Interviewer: The target is elongation factor 1-beta from the TACK group, possibly just one domain of it, with this sequence: MDKMARLIVTVKIMPSDINVNLKDVYEQLKSTLPKEYSVLNYEIVPIAFGLKSLLVNISMPEEKEGGTSELEDIISNMDNVQSVEVLRVSRTF

The binder is a nanobody, numbered sequentially along its chain, and it starts as: QVQLQESGGGLVAAGGSLRLSCAASGNIGIIFYRGWYRQAPGKERELVASISSRGKINYADSVKGRFTISRDNAKNTVYLAMASLKPEDTAVYYCAALLRQAPPGHPNRYTANLYWGQGTQVTVSS

Backbone model:
Amino acid sequence: MDKMARLIVTVKIMPSDINVNLKDVYEQLKSTLPKEYSVLNYEIVPIAFGLKSLLVNISMPEEKEGGTSELEDIISNMDNVQSVEVLRVSRTF
Amino acid sequence: QVQLQESGGGLVAAGGSLRLSCAASGNIGIIFYRGWYRQAPGKERELVASISSRGKINYADSVKGRFTISRDNAKNTVYLAMASLKPEDTAVYYCAALLRQAPPGHPNRYTANLYWGQGTQVTVSS
């Protein structure tokens, strides 16, 4: 079957500063990603030193050339983002 | 391949002073945050003091005015000067660092990774 399966990618986004509003980062992510990505949900998780991270589940095409590279590039270049890490890649049916 | 080496703990009388040191070695990358946590018996680990890469310092309320965090970036070392020590300060003190590192094979893709030292005991006698 040639119908594209989708992946669910869990990314961990670290803010540039303790004062960054992670809910605003989440909303900016939704408006920034190309249409082939679907932002599903998020969670805010404490890390250390009063910093929190933003965990986001994102749906993307399984056969996207370069895998998650474009997604990571887009997120890493967003304002108020210090780093992005792909934690998990899961297949859907 | 990052190691945090603590030193300077020990036994001290109430009202006394100690200075803790924490040297970082290995593939450190870029230091995002450094600081000190402590854990007393039967209690959760708590943040004592932190310093960001940009020099922003934060202290727990219980140590403000008595403890001073500082750094020597040339030696990748962070310090905790502890003065006016109280029995309540008795704990294992842990150095912690949040480092920005590139994974192998991905030199332009940084992650933030949290590292802990082994801990050093501080005991304040009454």
């Amino acid at each position: 079957m040639d119908k594209m399966a989708r992946l669910i990618v869990t990314v961990k986004i670290m803010p540039s500063d303790i004062n960054v509003n992670l809910k605003d980062v989440y909303e900016q992510l939704k408006s920034t990603l190309p249409k082939e990505y679907s932002v599903l949900n998020y969670e805010i998780v404490p890390i250390a030193f009063g910093l929190k991270s933003l965990l986001v589940n994102i749906s993307m095409p399984e056969e996207k050339e370069g895998g998650t590279s474009e997604l990571e590039d887009i997120i890493s270049n967003m304002d108020n983002v210090q780093s992005v890490e792909v934690l998990r890649v899961s297949r859907t049916f | 391949q990052v190691q945090l080496q603590e030193s300077g703990g020990g036994l001290v009388a109430a009202g006394g002073s100690l200075r803790l040191s924490c040297a970082a070695s290995g593939n450190i990358g870029i230091i995002f945050y450094r600081g000190w946590y402590r854990q007393a018996p039967g209690k959760e680990r708590e943040l004592v003091a932190s310093i960001s890469s940009r020099g922003k310092i934060n202290y727990a309320d219980s140590v403000k005015g008595r403890f001073t965090i500082s750094r020597d970036n040339a030696k990748n070392t962070v310090y905790l000067a502890m003065a006016s020590l109280k029995p309540e300060d008795t704990a294992v003190y842990y150095c912690a660092a949040l480092l920005r590192q590139a994974p192998p094979g991905h030199p332009n893709r940084y992650t933030a990774n949290l590292y802990w030292g082994q801990g050093t005991q501080v005991t304040v006698s009454s």

Where do the two meet?

Designer: The target's Phe49 sits among the binder's Tyr33, Tyr37, Leu47, Ser50, Ala96 and Leu98. The binder's CDR3 loop also reaches the target's Met14, Ala48, Gln82 and Glu85, and the helical residues Glu72 and Asp73. Every structure and outcome here comes from computer prediction, with nothing measured in an assay.

Interviewer: Take Leu114Gln, in CDR3. The leucine rests against the target's Ala48. What happens?

Designer: The edit is predicted to be very harmful, and the variant has no reliable placement on the target. A polar amide is probably a poor partner for alanine's methyl group. We keep the starting design as the parent sequence, meaning the best so far.

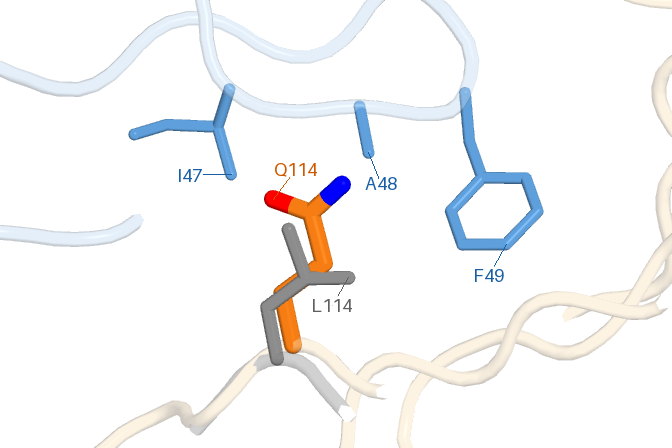
Leu114Gln beside the target's Ile47, Ala48 and Phe49, with the old side chain gray, the new one orange and target residues blue. Dashes in these pictures mark polar contacts in a single prediction; only those that persist from model to model count as bonds in the text.

Interviewer: What about Ser50Asn in CDR2, where the serine touches the target's Phe49?

Designer: That variant is predicted to bind far worse, with no dependable bound structure. Asparagine is larger and may crowd the ring. Serine stays.

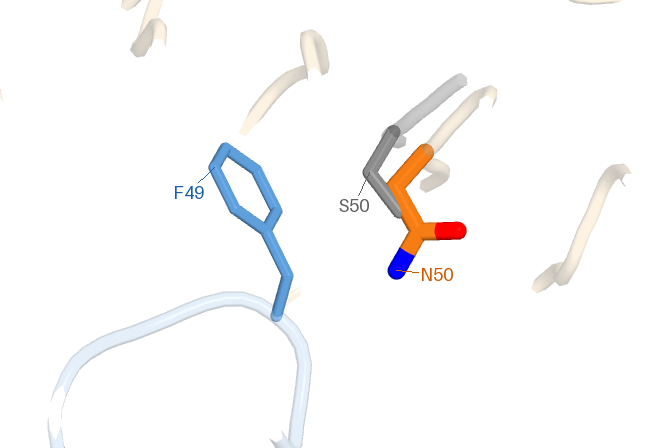
Ser50Asn next to the target's Phe49.

Interviewer: Now Arg100Thr, His106Arg, Tyr110Trp and Thr111Arg together, all in CDR3. Arg100 lies against the target's Gln82 and Thr111 against Glu85. Tyr110 grazes Ser83 and Val84, and His106 has no consistent contact.

Designer: The combination is predicted to be helpful and becomes the parent sequence. Thr100 hydrogen-bonds to Gln82, and Arg111 adds a salt bridge while still lying against Glu85. Trp110 remains peripheral, and Arg106 has no regular partner. The new polar pairings could explain the gain, but no edit can be credited individually.

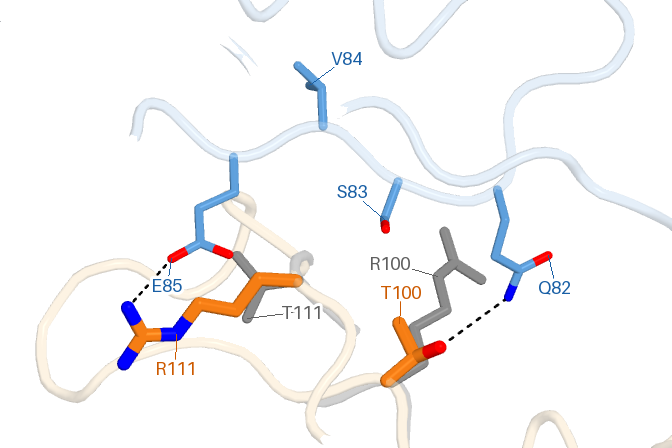
Thr111Arg and Arg100Thr with the target's Gln82, Ser83, Val84 and Glu85.

Interviewer: Consider Leu98Ser, Thr100Lys, Trp110Ser and Arg111Asn. In the parent sequence, Leu98 touches the target's Ile47 and Phe49, and the other three make the contacts you just described.

Designer: This set is predicted to be very harmful, leaving no trustworthy pose, so it is dropped. It removes both a hydrophobic side chain beside Phe49 and the charge facing Glu85. Either loss might matter, but their effects can't be separated.

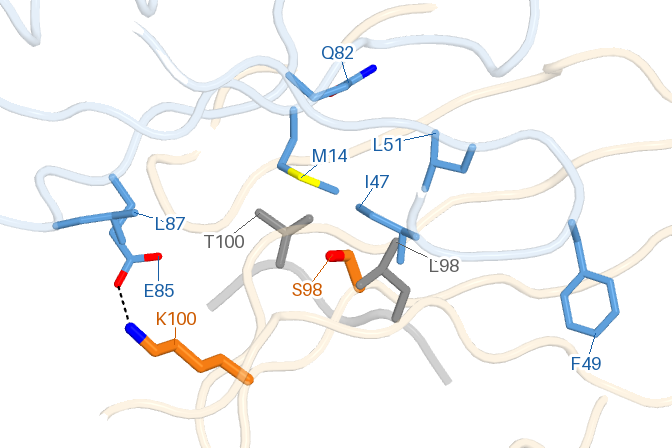
Leu98Ser and Thr100Lys with target residues including Ile47, Phe49, Leu51 and Gln82.

Interviewer: How does Leu114Met fare, replacing the leucine that meets the target's Ala48?

Designer: It is predicted to bind worse, so leucine remains. Methionine keeps the Ala48 contact and even reaches Phe49, so lost contacts aren't the explanation. Perhaps its flexible chain costs more to hold in place than branched leucine does.

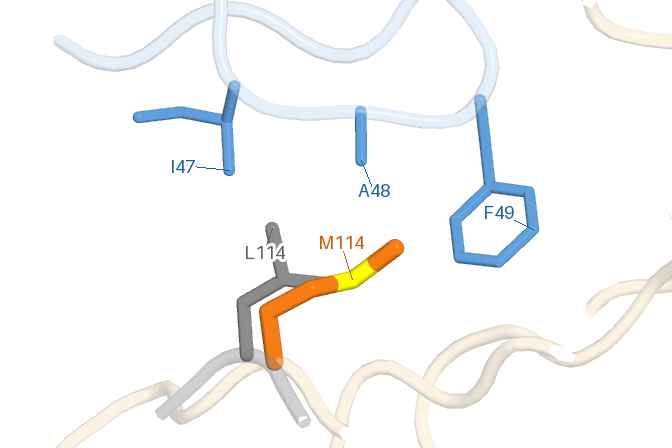
Leu114Met near the target's Ile47, Ala48 and Phe49.

Interviewer: In CDR1, Phe32 lies against the target's Ser16, Leu51 and Gln82. What does Phe32Leu do?

Designer: It is predicted to be harmful. Leucine retains only Gln82, which suggests that the broad ring spans a surface the smaller side chain can't cover. The parent sequence keeps phenylalanine.

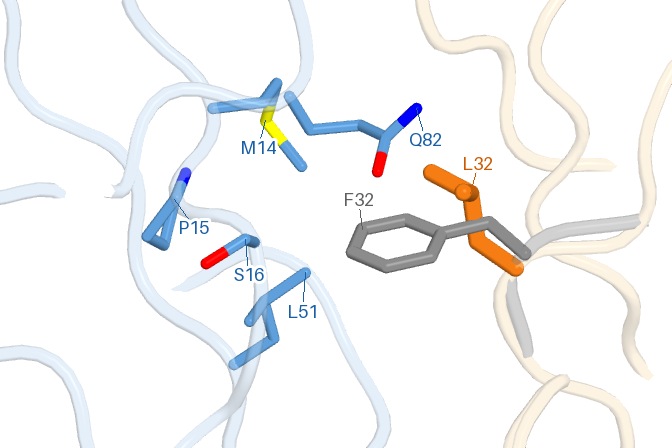
Phe32Leu with the target's Met14, Pro15, Ser16, Leu51 and Gln82.

Interviewer: Suppose Phe32Leu comes with Arg109Ala, Ala112Tyr and Leu114Phe. In CDR3, Arg109 forms salt bridges with the target's Glu72 and Asp73, Ala112 touches Met14, and Leu114 touches Ala48.

Designer: That variant is predicted to bind much worse and can't be placed with confidence, so it is discarded. Phe32Leu is already unfavorable alone. Removing the charge opposite the acidic helix and adding two bulky rings may compound the loss, though I can't apportion it.

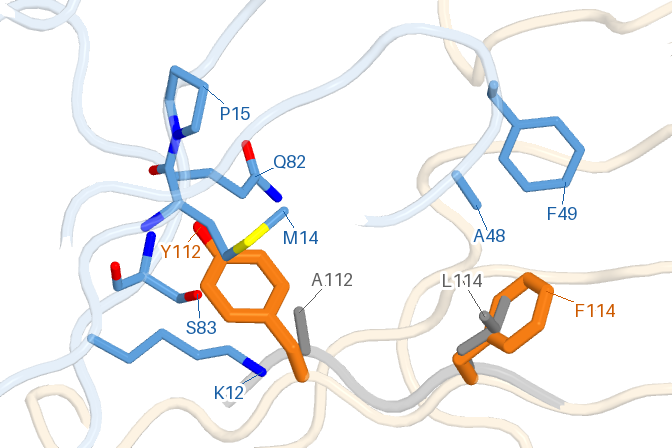
Ala112Tyr and Leu114Phe laid onto the parent sequence's pose, near target residues including Met14, Ala48 and Phe49.

Interviewer: And Tyr33Leu in CDR1? The tyrosine contacts the target's Phe49 and Leu51.

Designer: The edit is predicted to be strongly harmful, and tyrosine stays. Leucine still touches both residues, but the binder's Leu98 loses Phe49 and picks up the target's Met14. My inference is that the aromatic ring helps organize the side chains around Phe49.

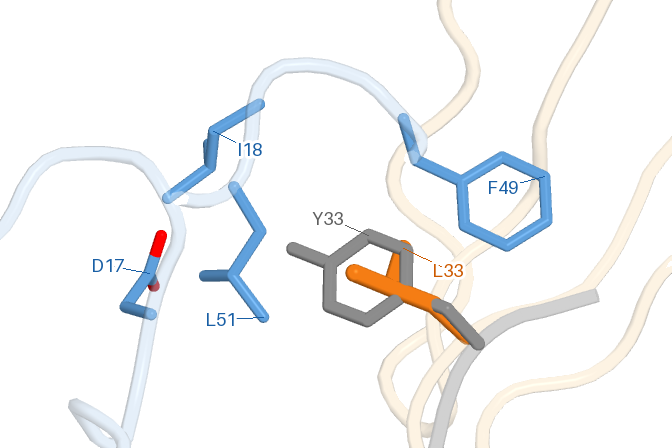
Tyr33Leu among the target's Asp17, Ile18, Phe49 and Leu51.

Interviewer: Ala96, at the base of CDR3, also touches the target's Phe49. What about Ala96Ile?

Designer: With isoleucine, the nanobody is predicted to bind far worse. The Phe49 contact survives, but the binder's Leu98 loses the target's Ile47. The extra bulk may take up space the ring needs and disturb its neighbors. We keep alanine.

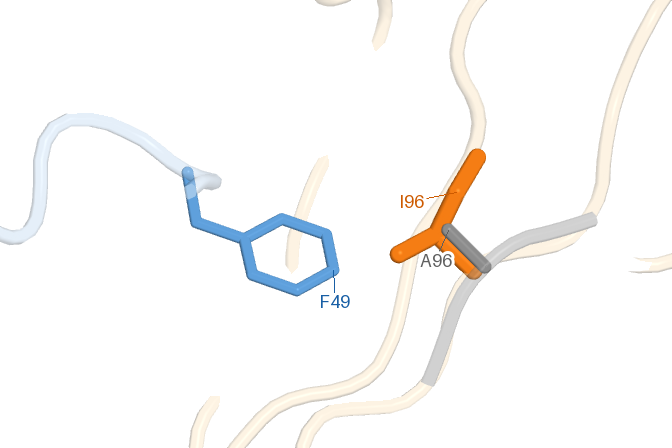
Ala96Ile beside the target's Phe49.

Interviewer: Back at the serine beside the target's Phe49, what comes of Ser50Val?

Designer: It is predicted to be harmful and isn't adopted. Valine still touches Phe49, so the contacts give no clear reason. A hydrophobic group can suit an aromatic ring, but this branched one may be too wide.

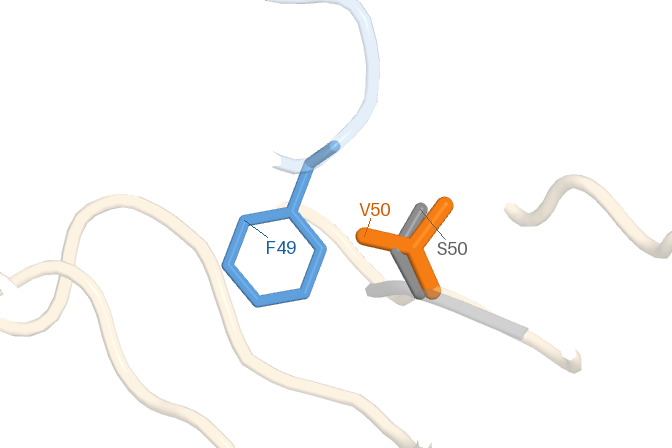
Ser50Val alongside the target's Phe49.

Interviewer: And Ser50Met, at that same contact with Phe49?

Designer: This variant is also predicted to bind worse, so serine remains. Methionine touches Phe49, while the binder's Leu98 loses the target's Ile47. Asparagine, valine and methionine differ in chemistry but are all bigger than serine, which points to limited room.

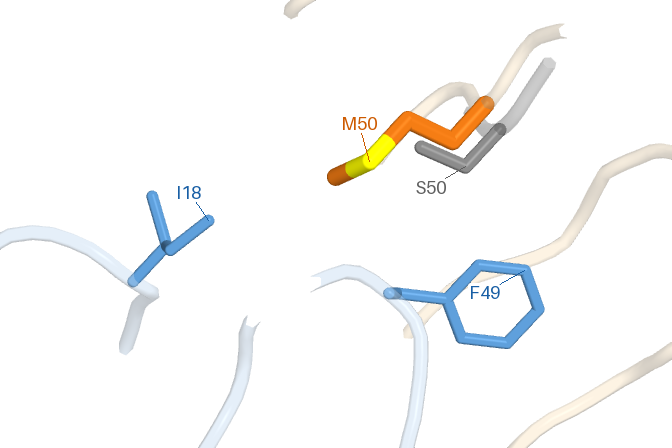
Ser50Met with the target's Ile18 and Phe49.

Interviewer: Take Phe32Tyr, Ser50Ala, Lys56Ile and Leu114Gln together. Phe32 meets the target's Ser16, Leu51 and Gln82, Ser50 meets Phe49, and Leu114 meets Ala48. Lys56, in CDR2, only skims Asp17 and Asn19.

Designer: As a group they are predicted to be harmful, and none is kept. Tyr32 retains Leu51 and Gln82, trades Ser16 for Met14, and hydrogen-bonds to the backbone of Pro15. Ala50 still touches Phe49, Ile56 brushes Ile18 and Asn19, and Gln114 makes only faint contact with Ile47 and Ala48. The loss is milder than with Leu114Gln alone, although that was on the earlier parent sequence, so I can't say what softens it.

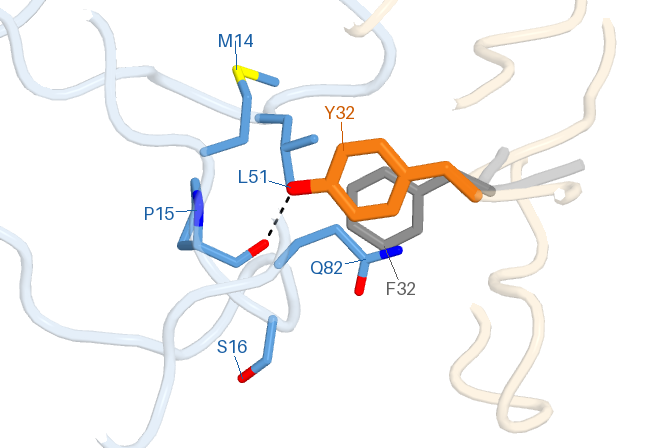
Phe32Tyr with the target's Met14, Pro15, Ser16, Leu51 and Gln82.

Interviewer: What about Tyr33Met, Gly35Met, Thr100Tyr and Trp110Tyr? Tyr33 contacts the target's Phe49 and Leu51, and Thr100 hydrogen-bonds to Gln82. Gly35, in CDR1, just reaches Phe49, as Trp110 does Ser83 and Val84.

Designer: Together they are predicted to be very harmful, and no credible complex emerges. Losing the ring at 33 while adding a long side chain at 35 could spoil the space around Phe49, but neither edit is isolated. The parent sequence is unchanged.

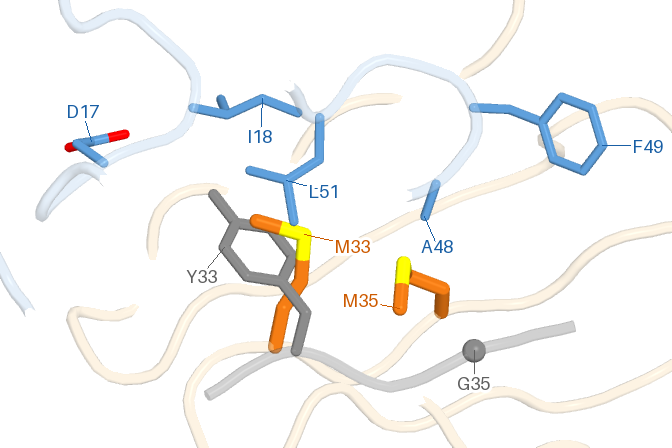
Tyr33Met and Gly35Met near target residues including Ala48, Phe49 and Leu51.

Interviewer: Ala112 rests against the target's Met14. How does Ala112Val do?

Designer: It is predicted to bind better, and this variant becomes the parent sequence. The partner is still Met14. Valine's two extra carbons probably fill the space against that nonpolar side chain more snugly.

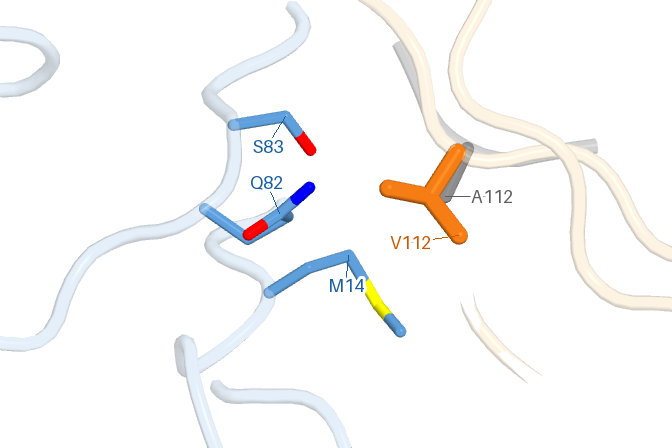
Ala112Val with the target's Met14, Gln82 and Ser83.

Interviewer: Now Thr100Lys by itself, where threonine hydrogen-bonds to the target's Gln82.

Designer: That is predicted to be harmless, with essentially no change, so threonine stays. Lysine also hydrogen-bonds to Gln82, and either donor seems adequate. This hints that the other edits drove the loss in the earlier variant containing Thr100Lys.

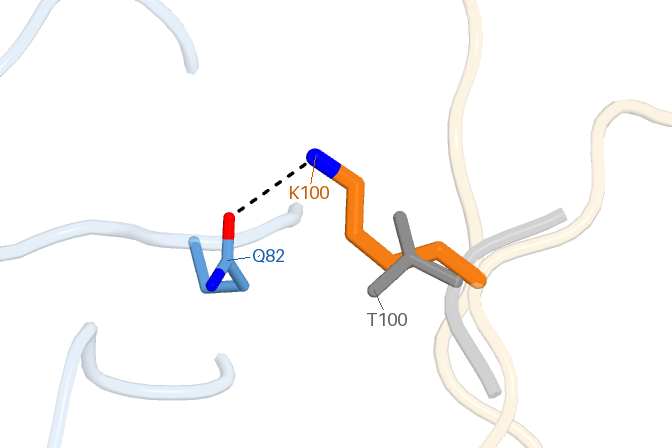
Thr100Lys facing the target's Gln82.

Interviewer: Pro103, in CDR3, has no lasting contact with the target. What about Pro103Ile?

Designer: The edit is predicted to be helpful and joins the parent sequence. Ile103 settles against the target's Glu85. Elsewhere, the binder's Tyr33 gains Ile18, Leu98 gains Leu51, and Arg109 adds a hydrogen bond to the backbone of the target's Ser69. Isoleucine may cover the nonpolar stem of the glutamate, and removing proline's backbone constraint may let the loop seat more closely.

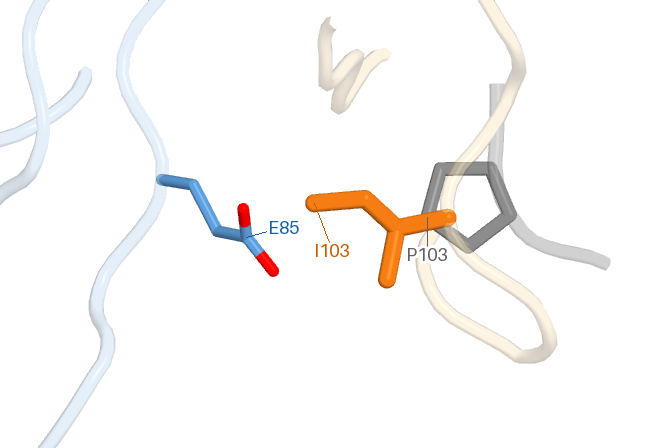
Pro103Ile near the target's Glu85.

Interviewer: And Ala97Pro, at the base of CDR3, where alanine only grazes the target's Phe49?

Designer: That variant is predicted to bind much worse, and alanine is retained. Pro97 has no stable target contact, and both its neighbors, Ala96 and Leu98, lose Phe49. Proline lacks a backbone NH and restricts the chain, so it probably distorts the stretch that holds them in position.

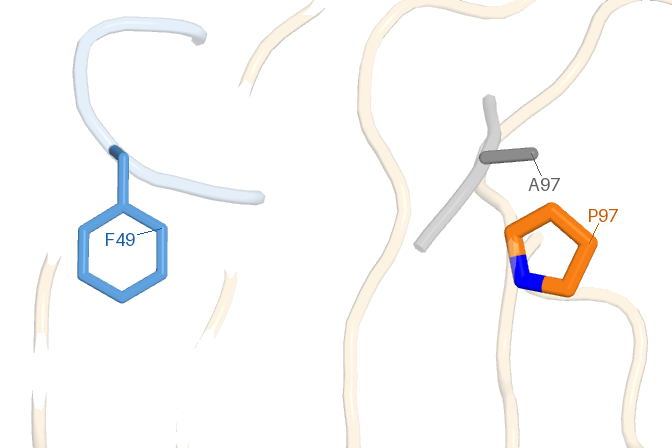
Ala97Pro and the target's Phe49.

Interviewer: Which design is best overall?

Designer: The one carrying Arg100Thr, Pro103Ile, His106Arg, Tyr110Trp, Thr111Arg and Ala112Val, all in CDR3. It is predicted to bind far better than the start, with a confidently modelled interface in which Arg106 also forms a salt bridge with the target's Glu72. Its sequence is: QVQLQESGGGLVAAGGSLRLSCAASGNIGIIFYRGWYRQAPGKERELVASISSRGKINYADSVKGRFTISRDNAKNTVYLAMASLKPEDTAVYYCAALLTQAIPGRPNRWRVNLYWGQGTQVTVSS

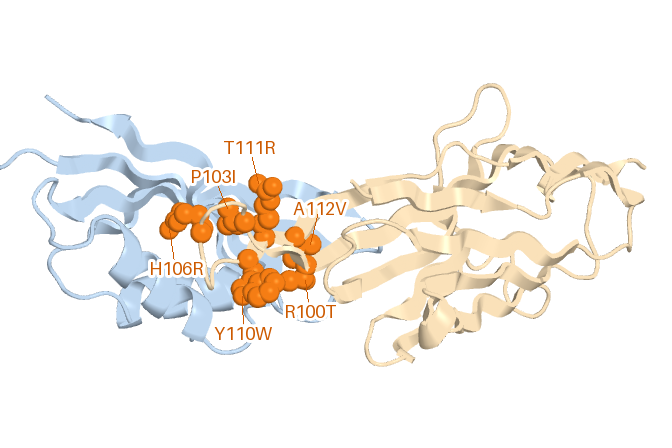
The whole final complex, with the target pale blue, the binder pale orange and the side chains that differ from the start as orange spheres.

Interviewer: So what does this target want from a binder?

Designer: The predictions favor a closely fitted pocket for the target's Phe49. On the binder, that means aromatic Tyr33, hydrophobic Leu98, and small residues at 50 and 96. Framework residues Tyr37 and Leu47 complete it, with Tyr37 hydrogen-bonding to the Phe49 backbone, although neither is varied here.

Around that pocket, they favor a ring at 32 against the target's Leu51 and Gln82, leucine at 114 against Ala48, valine at 112 against Met14, and isoleucine at 103 against Glu85. Threonine or lysine at 100 can hydrogen-bond to Gln82. Arginines at 106, 109 and 111 complement the acidic Glu72, Asp73 and Glu85, though their separate contributions are unresolved.

The edits to avoid, by these predictions, are extra bulk at 50 or 96, leucine in place of the rings at 32 or 33, glutamine or methionine at 114, and proline at 97.